# Reading a helical binder against ArsD, one mutation at a time

A phenylalanine stands out on one helix of the target, a broad greasy ring with charged residues close by. Any binder that settles here has to cover the ring and also satisfy the charges around it. The target is ArsD, the arsenical resistance operon trans-acting repressor from Sporomusa, and the binder is a 75-residue minibinder.

Target sequence: MKNKDCVLIEVYGGTNPNSELDQSGKQAAWEIASYEDLVKELKKSFGNSVAIRYIDTDVKGIQNDKCRQLVEAGKPFPFTVINGEPCIVGGINSKLVRRFLDERAFQMLEKLNAQNK

Starting binder sequence: HIPYYFLGMESIEAIKNADKFSESERDEIAKSIVEGLAKNPDIPQKRKQRTAEIIIENFGLSKKGQKLLKEIVNQ

The predicted pose of the binder on its target:
């Protein structure tokens, strides 16, 4: 059972109708490779503090209302969703995800310190 | 057996529950967290130092463990 307090990271992958790479099928291979690199990077740096999964929206649809709104607004896949909030669109960026996680952890640590004073 | 720790939810929870660990276990956990920070070039040095200070203040480390944390972050 996952720790309730661990960070859930979901990468929503899908077909972008106006992308030449998506129409050729090459974008899906890039997404999977980029996702695998993200998983490796985050597990190396954060271990069990993160849970990471890939959601193939062409197969499973989009259960996240904010992600559906992004598609309706014409924003391109993939979406990186951190604890239910879309944070990155149009690509997978492990450096930005790491920055989000580092900032969150630091804010939690400062909060703990303030509570103990 | 002491699990490897990162700065994250598990490490915050360990600090909140410091009394569940011996002093030497707390020293090892703190060392693991700060070694992870030191390896990350994208974290500002002042934040690494501040993180070490908070751990020292809140986790009940030995004097030796406190000195080691300061050495790690100031490399």
């Amino acid at each position: 059972m996952k720790n309730k307090d661990c960070v859930l990271i979901e990468v929503y992958g899908g077909t972008n109708p106006n992308s030449e790479l998506d129409q050729s099928g090459k974008q899906a291979a890039w997404e999977i490779a980029s996702y695998e690199d993200l998983v490796k990077e985050l597990k190396k740096s954060f271990g069990n503090s993160v849970a990471i999964r890939y959601i193939d929206t062409d197969v499973k649809g989009i259960q996240n209302d904010k992600c559906r709104q992004l598609v309706e607004a014409g924003k391109p896949f993939p979406f990186t969703v951190i604890n239910g909030e879309p944070c990155i669109v149009g690509g997978i960026n492990s450096k930005l995800v790491r920055r989000f996680l580092d900032e969150r952890a630091f804010q939690m640590l400062e909060k703990l310190n303030a509570q103990n004073k | 057996h002491i699990p490897y720790y990162f700065l994250g939810m598990e490490s915050i929870e360990a600090i909140k529950n410091a009394d569940k660990f011996s002093e030497s276990e707390r020293d090892e956990i703190a060392k693991s967290i700060v070694e992870g920070l030191a390896k990350n070039p994208d974290i500002p040095q002042k934040r690494k130092q501040r993180t070490a200070e908070i751990i020292i203040e809140n986790f009940g480390l030995s004097k030796k463990g406190q000195k080691l944390l300061k050495e790690i972050v100031n490399q």

The ring is the target's Phe106. On the same helix, Leu109 and Leu112 extend the greasy strip, while Glu103, Glu110 and Asn113 offer charge and polarity. A second patch, around the target's Phe46, lies nearby. The starting binder lays two helices over this surface. Its helix 1 brings Phe6, Met9, Ile12 and Ile15, and its helix 3 brings Arg47, Arg50, Thr51, Ile54, Glu57 and Asn58.

All structures and all binding outcomes here are computed; none has been measured. Each trial changes the template, meaning the best design so far, and a mutation is carried forward only if the prediction improves.

## Trial 1: Ile54Trp

Q: Ile54 sits on the binder's helix 3 and packs against the target's Leu109, Glu110 and Asn113. Is binding predicted to be better after Ile54Trp, or not?

A: Not. It is predicted to be much worse, and the template stays as it is. The model finds no reliable placement for the mutant, so there are no new contacts to read. A likely reason is size: tryptophan is far bulkier than isoleucine, and the space beside Leu109 may not admit it.

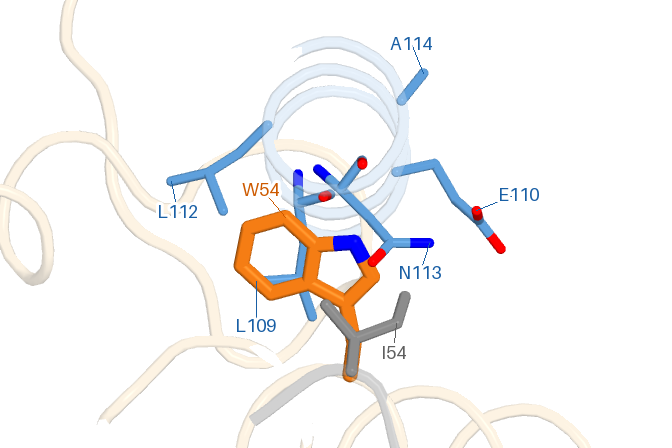
Ile54Trp laid onto the earlier design's pose, with the old side chain in gray, the new one in orange and target residues including Leu109, Glu110 and Asn113 in blue. Throughout, dashed lines are the polar contacts of just the one model drawn; only those that persist from model to model count as bonds in the text.

## Trial 2: Glu10Asp and Asn58Asp

Q: Glu10, on helix 1, only grazes the target's Asn48 and Ser49. Asn58, on helix 3, packs on Leu112 and hydrogen-bonds to Asn113 and Asn116. Imagine a binder that differs from the template only by Glu10Asp and Asn58Asp. How would its affinity compare?

A: Lower than the template's, by prediction, so neither mutation is kept. The mutant has no dependable pose. Asn58Asp swaps a neutral amide for a negative charge, which may suit the two target asparagines less well, but the pair was tried together and the blame can't be divided.

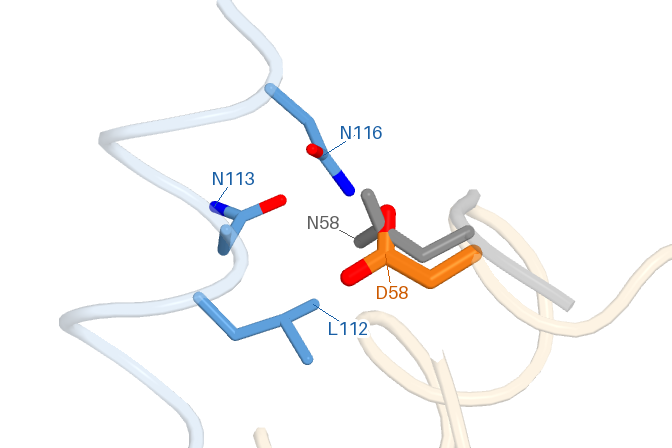
Asn58Asp laid onto the earlier design's pose, near the target's Leu112, Asn113 and Asn116.

## Trial 3: Thr51Val

Q: Thr51 faces the target from the middle of helix 3 and packs on Leu109. Is Thr51Val bad news for the binding of the binder?

A: Neither good nor bad: predicted binding is about the same, and the template keeps its threonine. Val51 still packs on Leu109 and also reaches Phe106. The two side chains are similar in size, which probably explains why so little changes here.

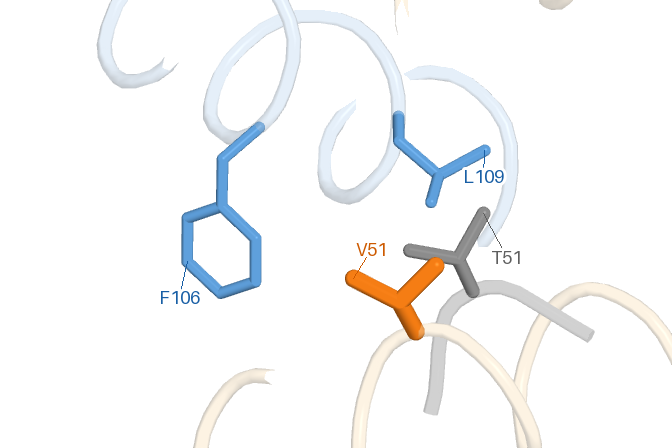
Thr51Val beside the target's Phe106 and Leu109.

## Trial 4: Glu10Asp, Ile43Tyr, Arg47Glu and Glu57Asp

Q: Glu10 has only its faint touch on Asn48 and Ser49. Ile43, in the loop before helix 3, packs on Asp102. Arg47 forms a salt bridge with the target's Glu103 and packs on Phe106, and Glu57 forms one with Lys117. Could these four mutations weaken the interaction?

A: Yes, the prediction is for much weaker binding, and the template is unchanged. No trustworthy pose emerges. Arg47Glu is the natural suspect, since it sets a negative charge near the negative Glu103, but four changes at once leave that unproven.

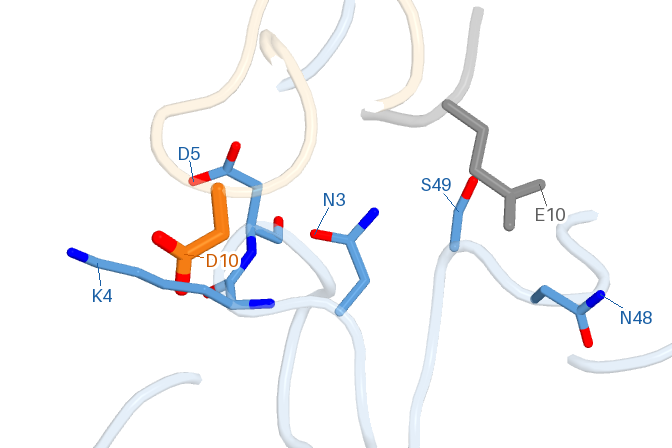
Glu10Asp laid onto the earlier design's pose, near target residues including Asn48 and Ser49.

## Trial 5: Lys16Tyr and Asn58Ile

Q: Lys16, on helix 1, packs on the target's Leu112. Asn58, on helix 3, packs on the same leucine and hydrogen-bonds to Asn113 and Asn116. Do Lys16Tyr and Asn58Ile undermine what the template already does well?

A: Yes, they are predicted to undermine it, and binding comes out worse. The template stays. The model gives no firm pose for the pair. Isoleucine can't hydrogen-bond through its side chain, so the link to the two asparagines would be lost; how much Lys16Tyr contributes is unknown.

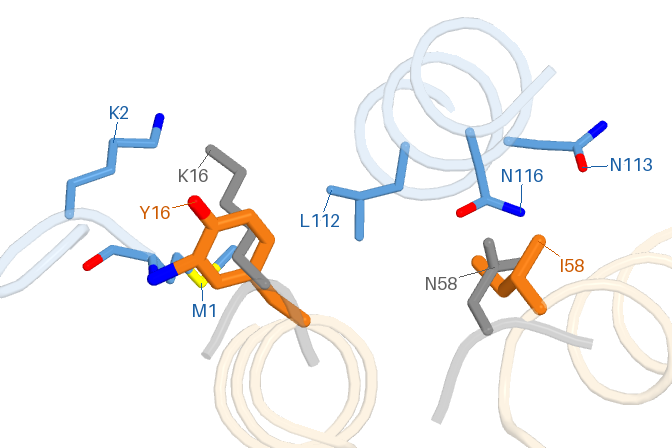
Lys16Tyr and Asn58Ile, near target residues including Leu112, Asn113 and Asn116.

## Trial 6: Tyr4Phe

Q: Tyr4 sits at the start of helix 1 and has no lasting contact with the target. Is binding predicted to be better after Tyr4Phe, or not?

A: Not better; it is predicted to be essentially unchanged, and Tyr4 remains in the template. Phe4 makes no lasting contact either. With nothing touched before or after, a flat result is what one would expect.

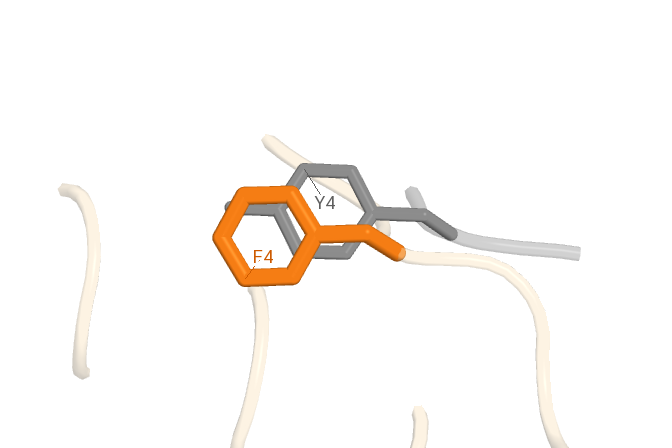
Tyr4Phe, with no target residue near enough to be drawn.

## Trial 7: Arg47Tyr

Q: Arg47, near the start of helix 3, pairs with the target's Glu103 and packs on Phe106. Imagine a binder that differs from the template only by Arg47Tyr. How would its affinity compare?

A: Higher than the template's, by prediction, so Tyr47 is carried forward. It hydrogen-bonds to Glu103 in place of the salt bridge and still packs on Phe106. The whole pose also shifts: Pro3 now meets Phe46, and Tyr4 meets Asp102 and Ala105, while Met9 loses Asp5 and Asn58 loses its packing on Leu112. Tyrosine probably works because it offers both a ring for Phe106 and a polar group for Glu103.

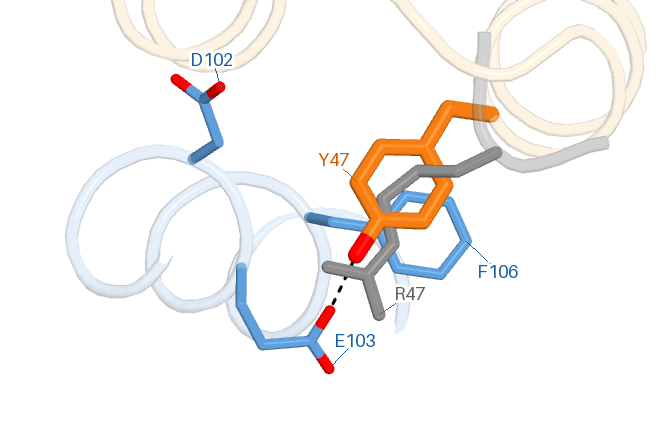
Arg47Tyr beside the target's Asp102, Glu103 and Phe106.

## Trial 8: Glu13Arg and Asp42Glu

Q: In the shifted pose, neither Glu13 on helix 1 nor Asp42 in the loop before helix 3 holds a lasting contact with the target. Are Glu13Arg and Asp42Glu bad news for the binding of the binder?

A: Neither good nor bad, according to the prediction, and the template is kept. Arg13 finds no stable partner, and Glu42 just brushes the target's Arg98. Elsewhere, the side chain of Tyr5 gains a hydrogen bond to the backbone of Asp5. Both positions seem to lie at the margin, where even a reversed charge has little to act on.

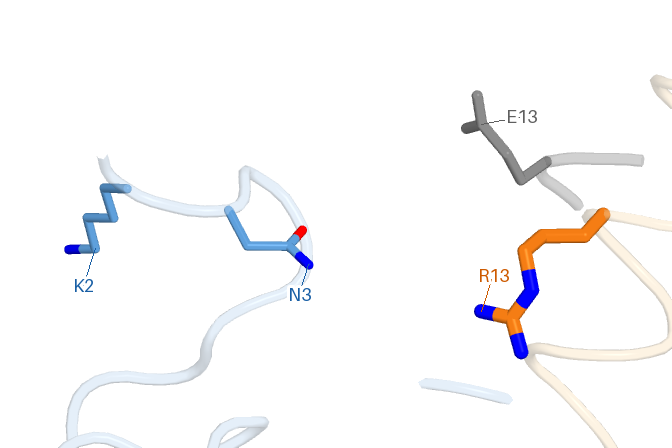
Glu13Arg near the target's Lys2 and Asn3.

## Trial 9: Thr51Val

Q: Thr51 still packs on the target's Leu109, but the template around it now carries Tyr47. Could Thr51Val weaken the interaction this time?

A: Yes, and the predicted loss is large, so threonine stays. The same mutation was neutral with Arg47 in place. Now the model has no settled pose for it. The contacts don't explain the difference; all they support is that the effect of valine depends on its surroundings.

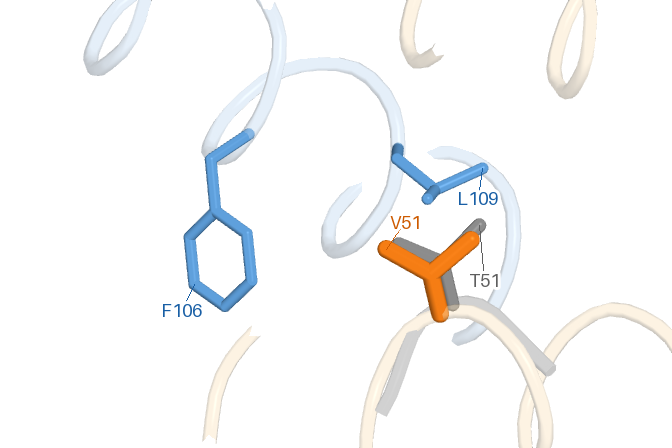
Thr51Val in the Tyr47 background, beside the target's Phe106 and Leu109.

## Trial 10: Phe6Leu, Ser11Ala, Tyr47Arg and Glu53Gln

Q: On helix 1, Phe6 packs on the target's Phe46 and Ser49, and Ser11 packs on Leu109. On helix 3, Tyr47 hydrogen-bonds to Glu103 and packs on Phe106, while Glu53 has no lasting contact. Do these four mutations undermine what the template does well?

A: No, they are predicted to build on it, and all four are carried forward. Leu6 keeps Phe46 but not Ser49, and Ala11 hardly reaches Leu109. Arg47 restores the salt bridge with Glu103 and still covers Phe106. Gln53 stays out of contact, Ile12 loses Leu112, and Glu13 ends up near the like-charged Asp5. The contacts don't show which change helps, since several are lost along the way.

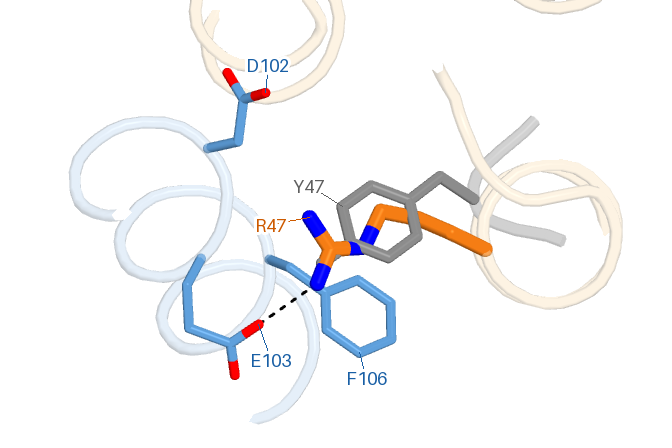
Tyr47Arg beside the target's Asp102, Glu103 and Phe106.

## Trial 11: Tyr4Thr, Ile15Val, Arg47Glu and Ile54Thr

Q: Tyr4 now packs on the target's Asp102, Ala105 and Phe106. Ile15 packs on Leu112, Arg47 pairs with Glu103 and covers Phe106, and Ile54 packs on Leu109, Glu110 and Asn113. Is binding predicted to be better after all four change, or not?

A: Not. It is predicted to be much worse, and the template stands. The mutant has no pose worth reading. Three of the changes trim side chains that pack on the target and the fourth turns a positive charge negative beside Glu103, so a loss is unsurprising, though no single mutation can be singled out.

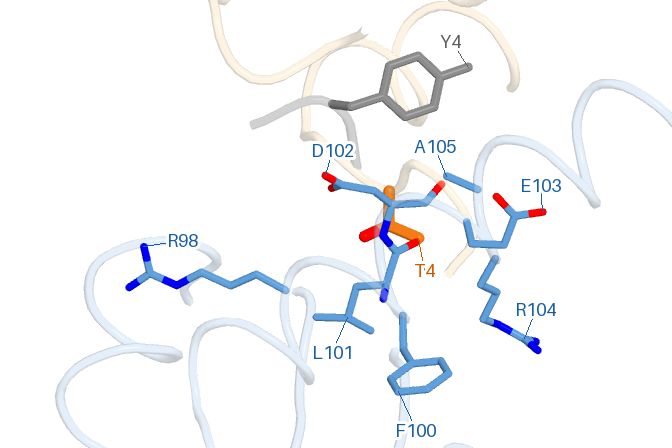
Tyr4Thr laid onto the earlier design's pose, near target residues including Asp102 and Ala105.

## Trial 12: Ile15Ala and Lys16Leu

Q: Ile15 and Lys16 are neighbors on helix 1, and both pack on the target's Leu112. Imagine a binder that differs from the template only by Ile15Ala and Lys16Leu. How would its affinity compare?

A: Much lower than the template's, by prediction, so both residues stay. Again, no pose can be relied on. Alanine is much smaller than isoleucine and may leave Leu112 poorly covered, but the part played by Lys16Leu can't be separated.

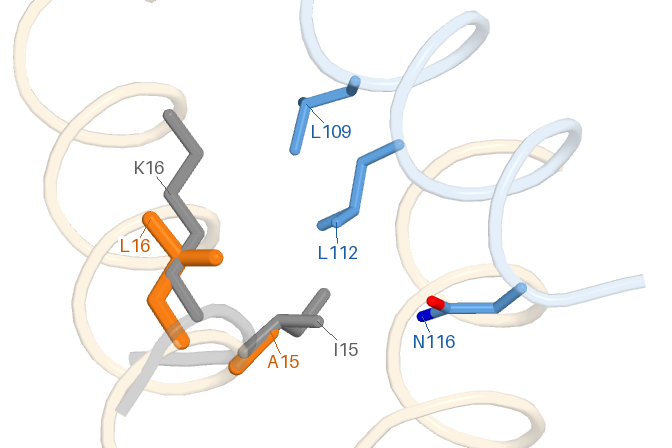
Ile15Ala and Lys16Leu near the target's Leu109, Leu112 and Asn116.

## Trial 13: Leu6Phe and Ile15Gln

Q: Leu6 packs on the target's Phe46, and Ile15 packs on Leu112. Are Leu6Phe and Ile15Gln bad news for the binding of the binder?

A: Yes, binding is predicted to be worse, and the template is unchanged. Phe6 regains Ser49 alongside Phe46, and Gln15 still packs on Leu112, but Lys16 loses that leucine. Glu13 also moves away from Asp5. A polar glutamine is probably a poorer match for Leu112 than isoleucine, though the two mutations aren't separated.

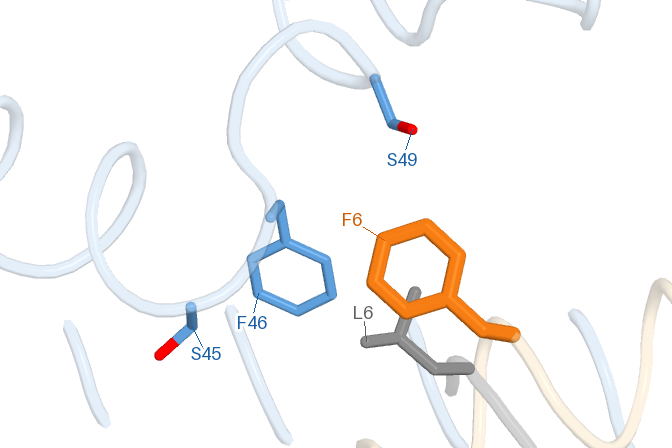
Leu6Phe beside the target's Ser45, Phe46 and Ser49.

## Trial 14: Tyr4Phe and Gly8Val

Q: Tyr4 packs on the target's Asp102, Ala105 and Phe106. Gly8, one turn further along helix 1, barely meets Ala105. Could Tyr4Phe and Gly8Val weaken the interaction?

A: Unlikely; the pair is predicted to strengthen it, and both are carried forward. Phe4 keeps Asp102 and Phe106, and Val8 packs on Ala105 and Leu109. Leu6 gains Ser49, Ile12 regains Leu112, and Glu13 no longer crowds Asp5. Valine gives a nonpolar side chain where glycine has none, which plausibly helps, but its share isn't isolated from that of Phe4.

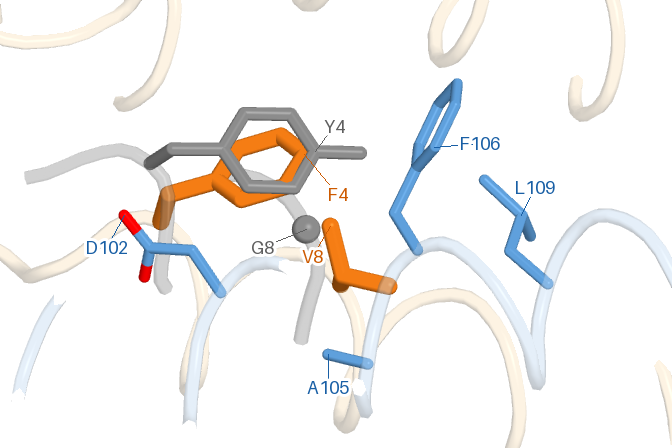
Tyr4Phe and Gly8Val beside the target's Asp102, Ala105, Phe106 and Leu109.

## Trial 15: Tyr5Phe and Ile12Met

Q: Tyr5 packs on the target's Val7, Phe46, Leu101 and Ala105, and its backbone hydrogen-bonds to Asp102. Ile12 packs on Met108, Leu109 and Leu112. Do Tyr5Phe and Ile12Met undermine what the template does well?

A: No, they are predicted to build on it, and both are carried forward. Phe5 keeps every one of those contacts and adds Ser49 and Val50, while Met12 holds the same three residues as before. Met9 gains Asp5 but gives up Ala105, Lys16 forms a salt bridge with Asp5, Pro3 loses Ser45 and Leu6 loses Ser49. Losing a polar hydroxyl in a mostly greasy pocket may favor Phe5, though Met12 arrived with it.

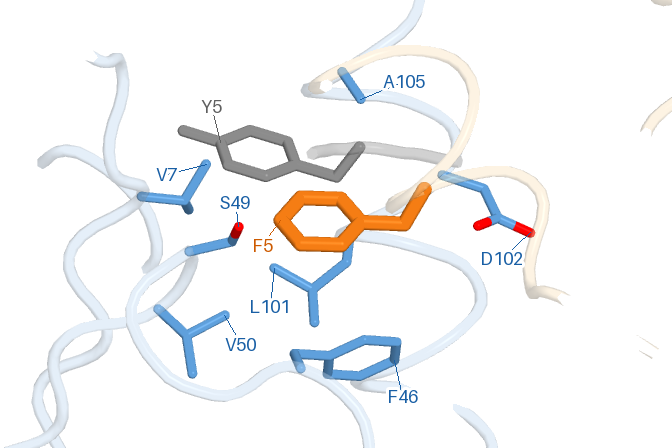
Tyr5Phe among target residues including Val7, Phe46, Val50 and Leu101.

## Trial 16: Phe5Gln and Met9Thr

Q: Phe5 fills the pocket just described, and Met9 packs on the target's Asp5, Cys6, Val7 and Met108. Is binding predicted to be better after Phe5Gln and Met9Thr, or not?

A: Not. It is predicted to be much worse, and the template holds. Gln5 keeps Phe46, Leu101, Ala105 and the backbone hydrogen bond, but loses Val7, Ser49 and Val50. Thr9 has no lasting contact, and the salt bridge between Lys16 and Asp5 disappears. Two nonpolar side chains become smaller or more polar, which fits the loss without dividing it.

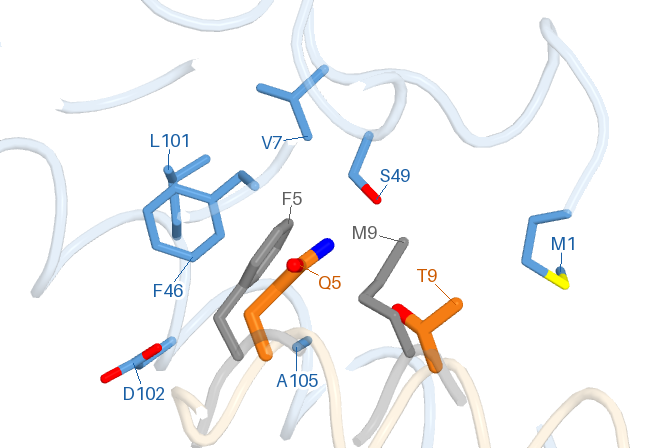
Phe5Gln and Met9Thr near target residues including Val7, Phe46, Leu101 and Ala105.

## The best design

The overall best is the template from trial 15. It differs from the start by Tyr4Phe, Tyr5Phe, Phe6Leu, Gly8Val, Ser11Ala, Ile12Met and Glu53Gln, and its predicted binding is far better than the starting design's. Position 47 is arginine again, as it was at the outset.

Final binder sequence: HIPFFLLVMEAMEAIKNADKFSESERDEIAKSIVEGLAKNPDIPQKRKQRTAQIIIENFGLSKKGQKLLKEIVNQ

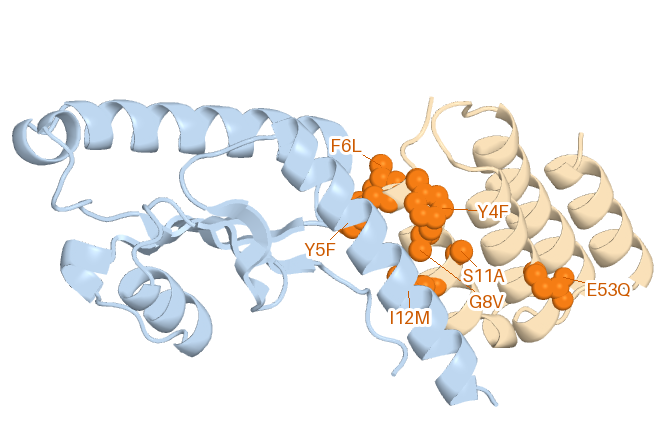
The whole final complex, with the target in pale blue, the binder in pale orange and the side chains that differ from the start as orange spheres.

## What this target wants from a binder

The predictions favor a greasy face on helix 1. Position 5 does the most visible work, and phenylalanine suits its pocket between the target's Phe46 and Leu101. Position 4 favors an aromatic residue once it reaches Phe106, and position 8 a small nonpolar one. Met9 is worth keeping, and position 12 accepts isoleucine or methionine. At position 15, valine, alanine and glutamine each appeared in a losing combination, so isoleucine is the safer choice over Leu112. Leucine at position 6 came with gains and phenylalanine with a loss, but never alone.

Helix 3 needs a side chain at position 47 that can cover Phe106 and also satisfy Glu103. Arginine and tyrosine both manage this, while glutamate appeared only in much worse combinations. Ile54 should not become tryptophan, the one clear single-mutation verdict at that position. Thr51 is best left alone, because valine was harmless in one background and costly in another. Asn58 is best kept for its hydrogen bonds to Asn113 and Asn116, since both replacements came with losses, though always in company.

Around the edges, the final model pairs Lys16 with Asp5, Arg50 with Glu110 and Glu57 with Lys117. The things to avoid are negative charge facing Glu103, polar or shortened side chains over the greasy strip, and bulk forced in beside Leu109. These are what the predictions favor, and only an experiment could show whether the binder really binds.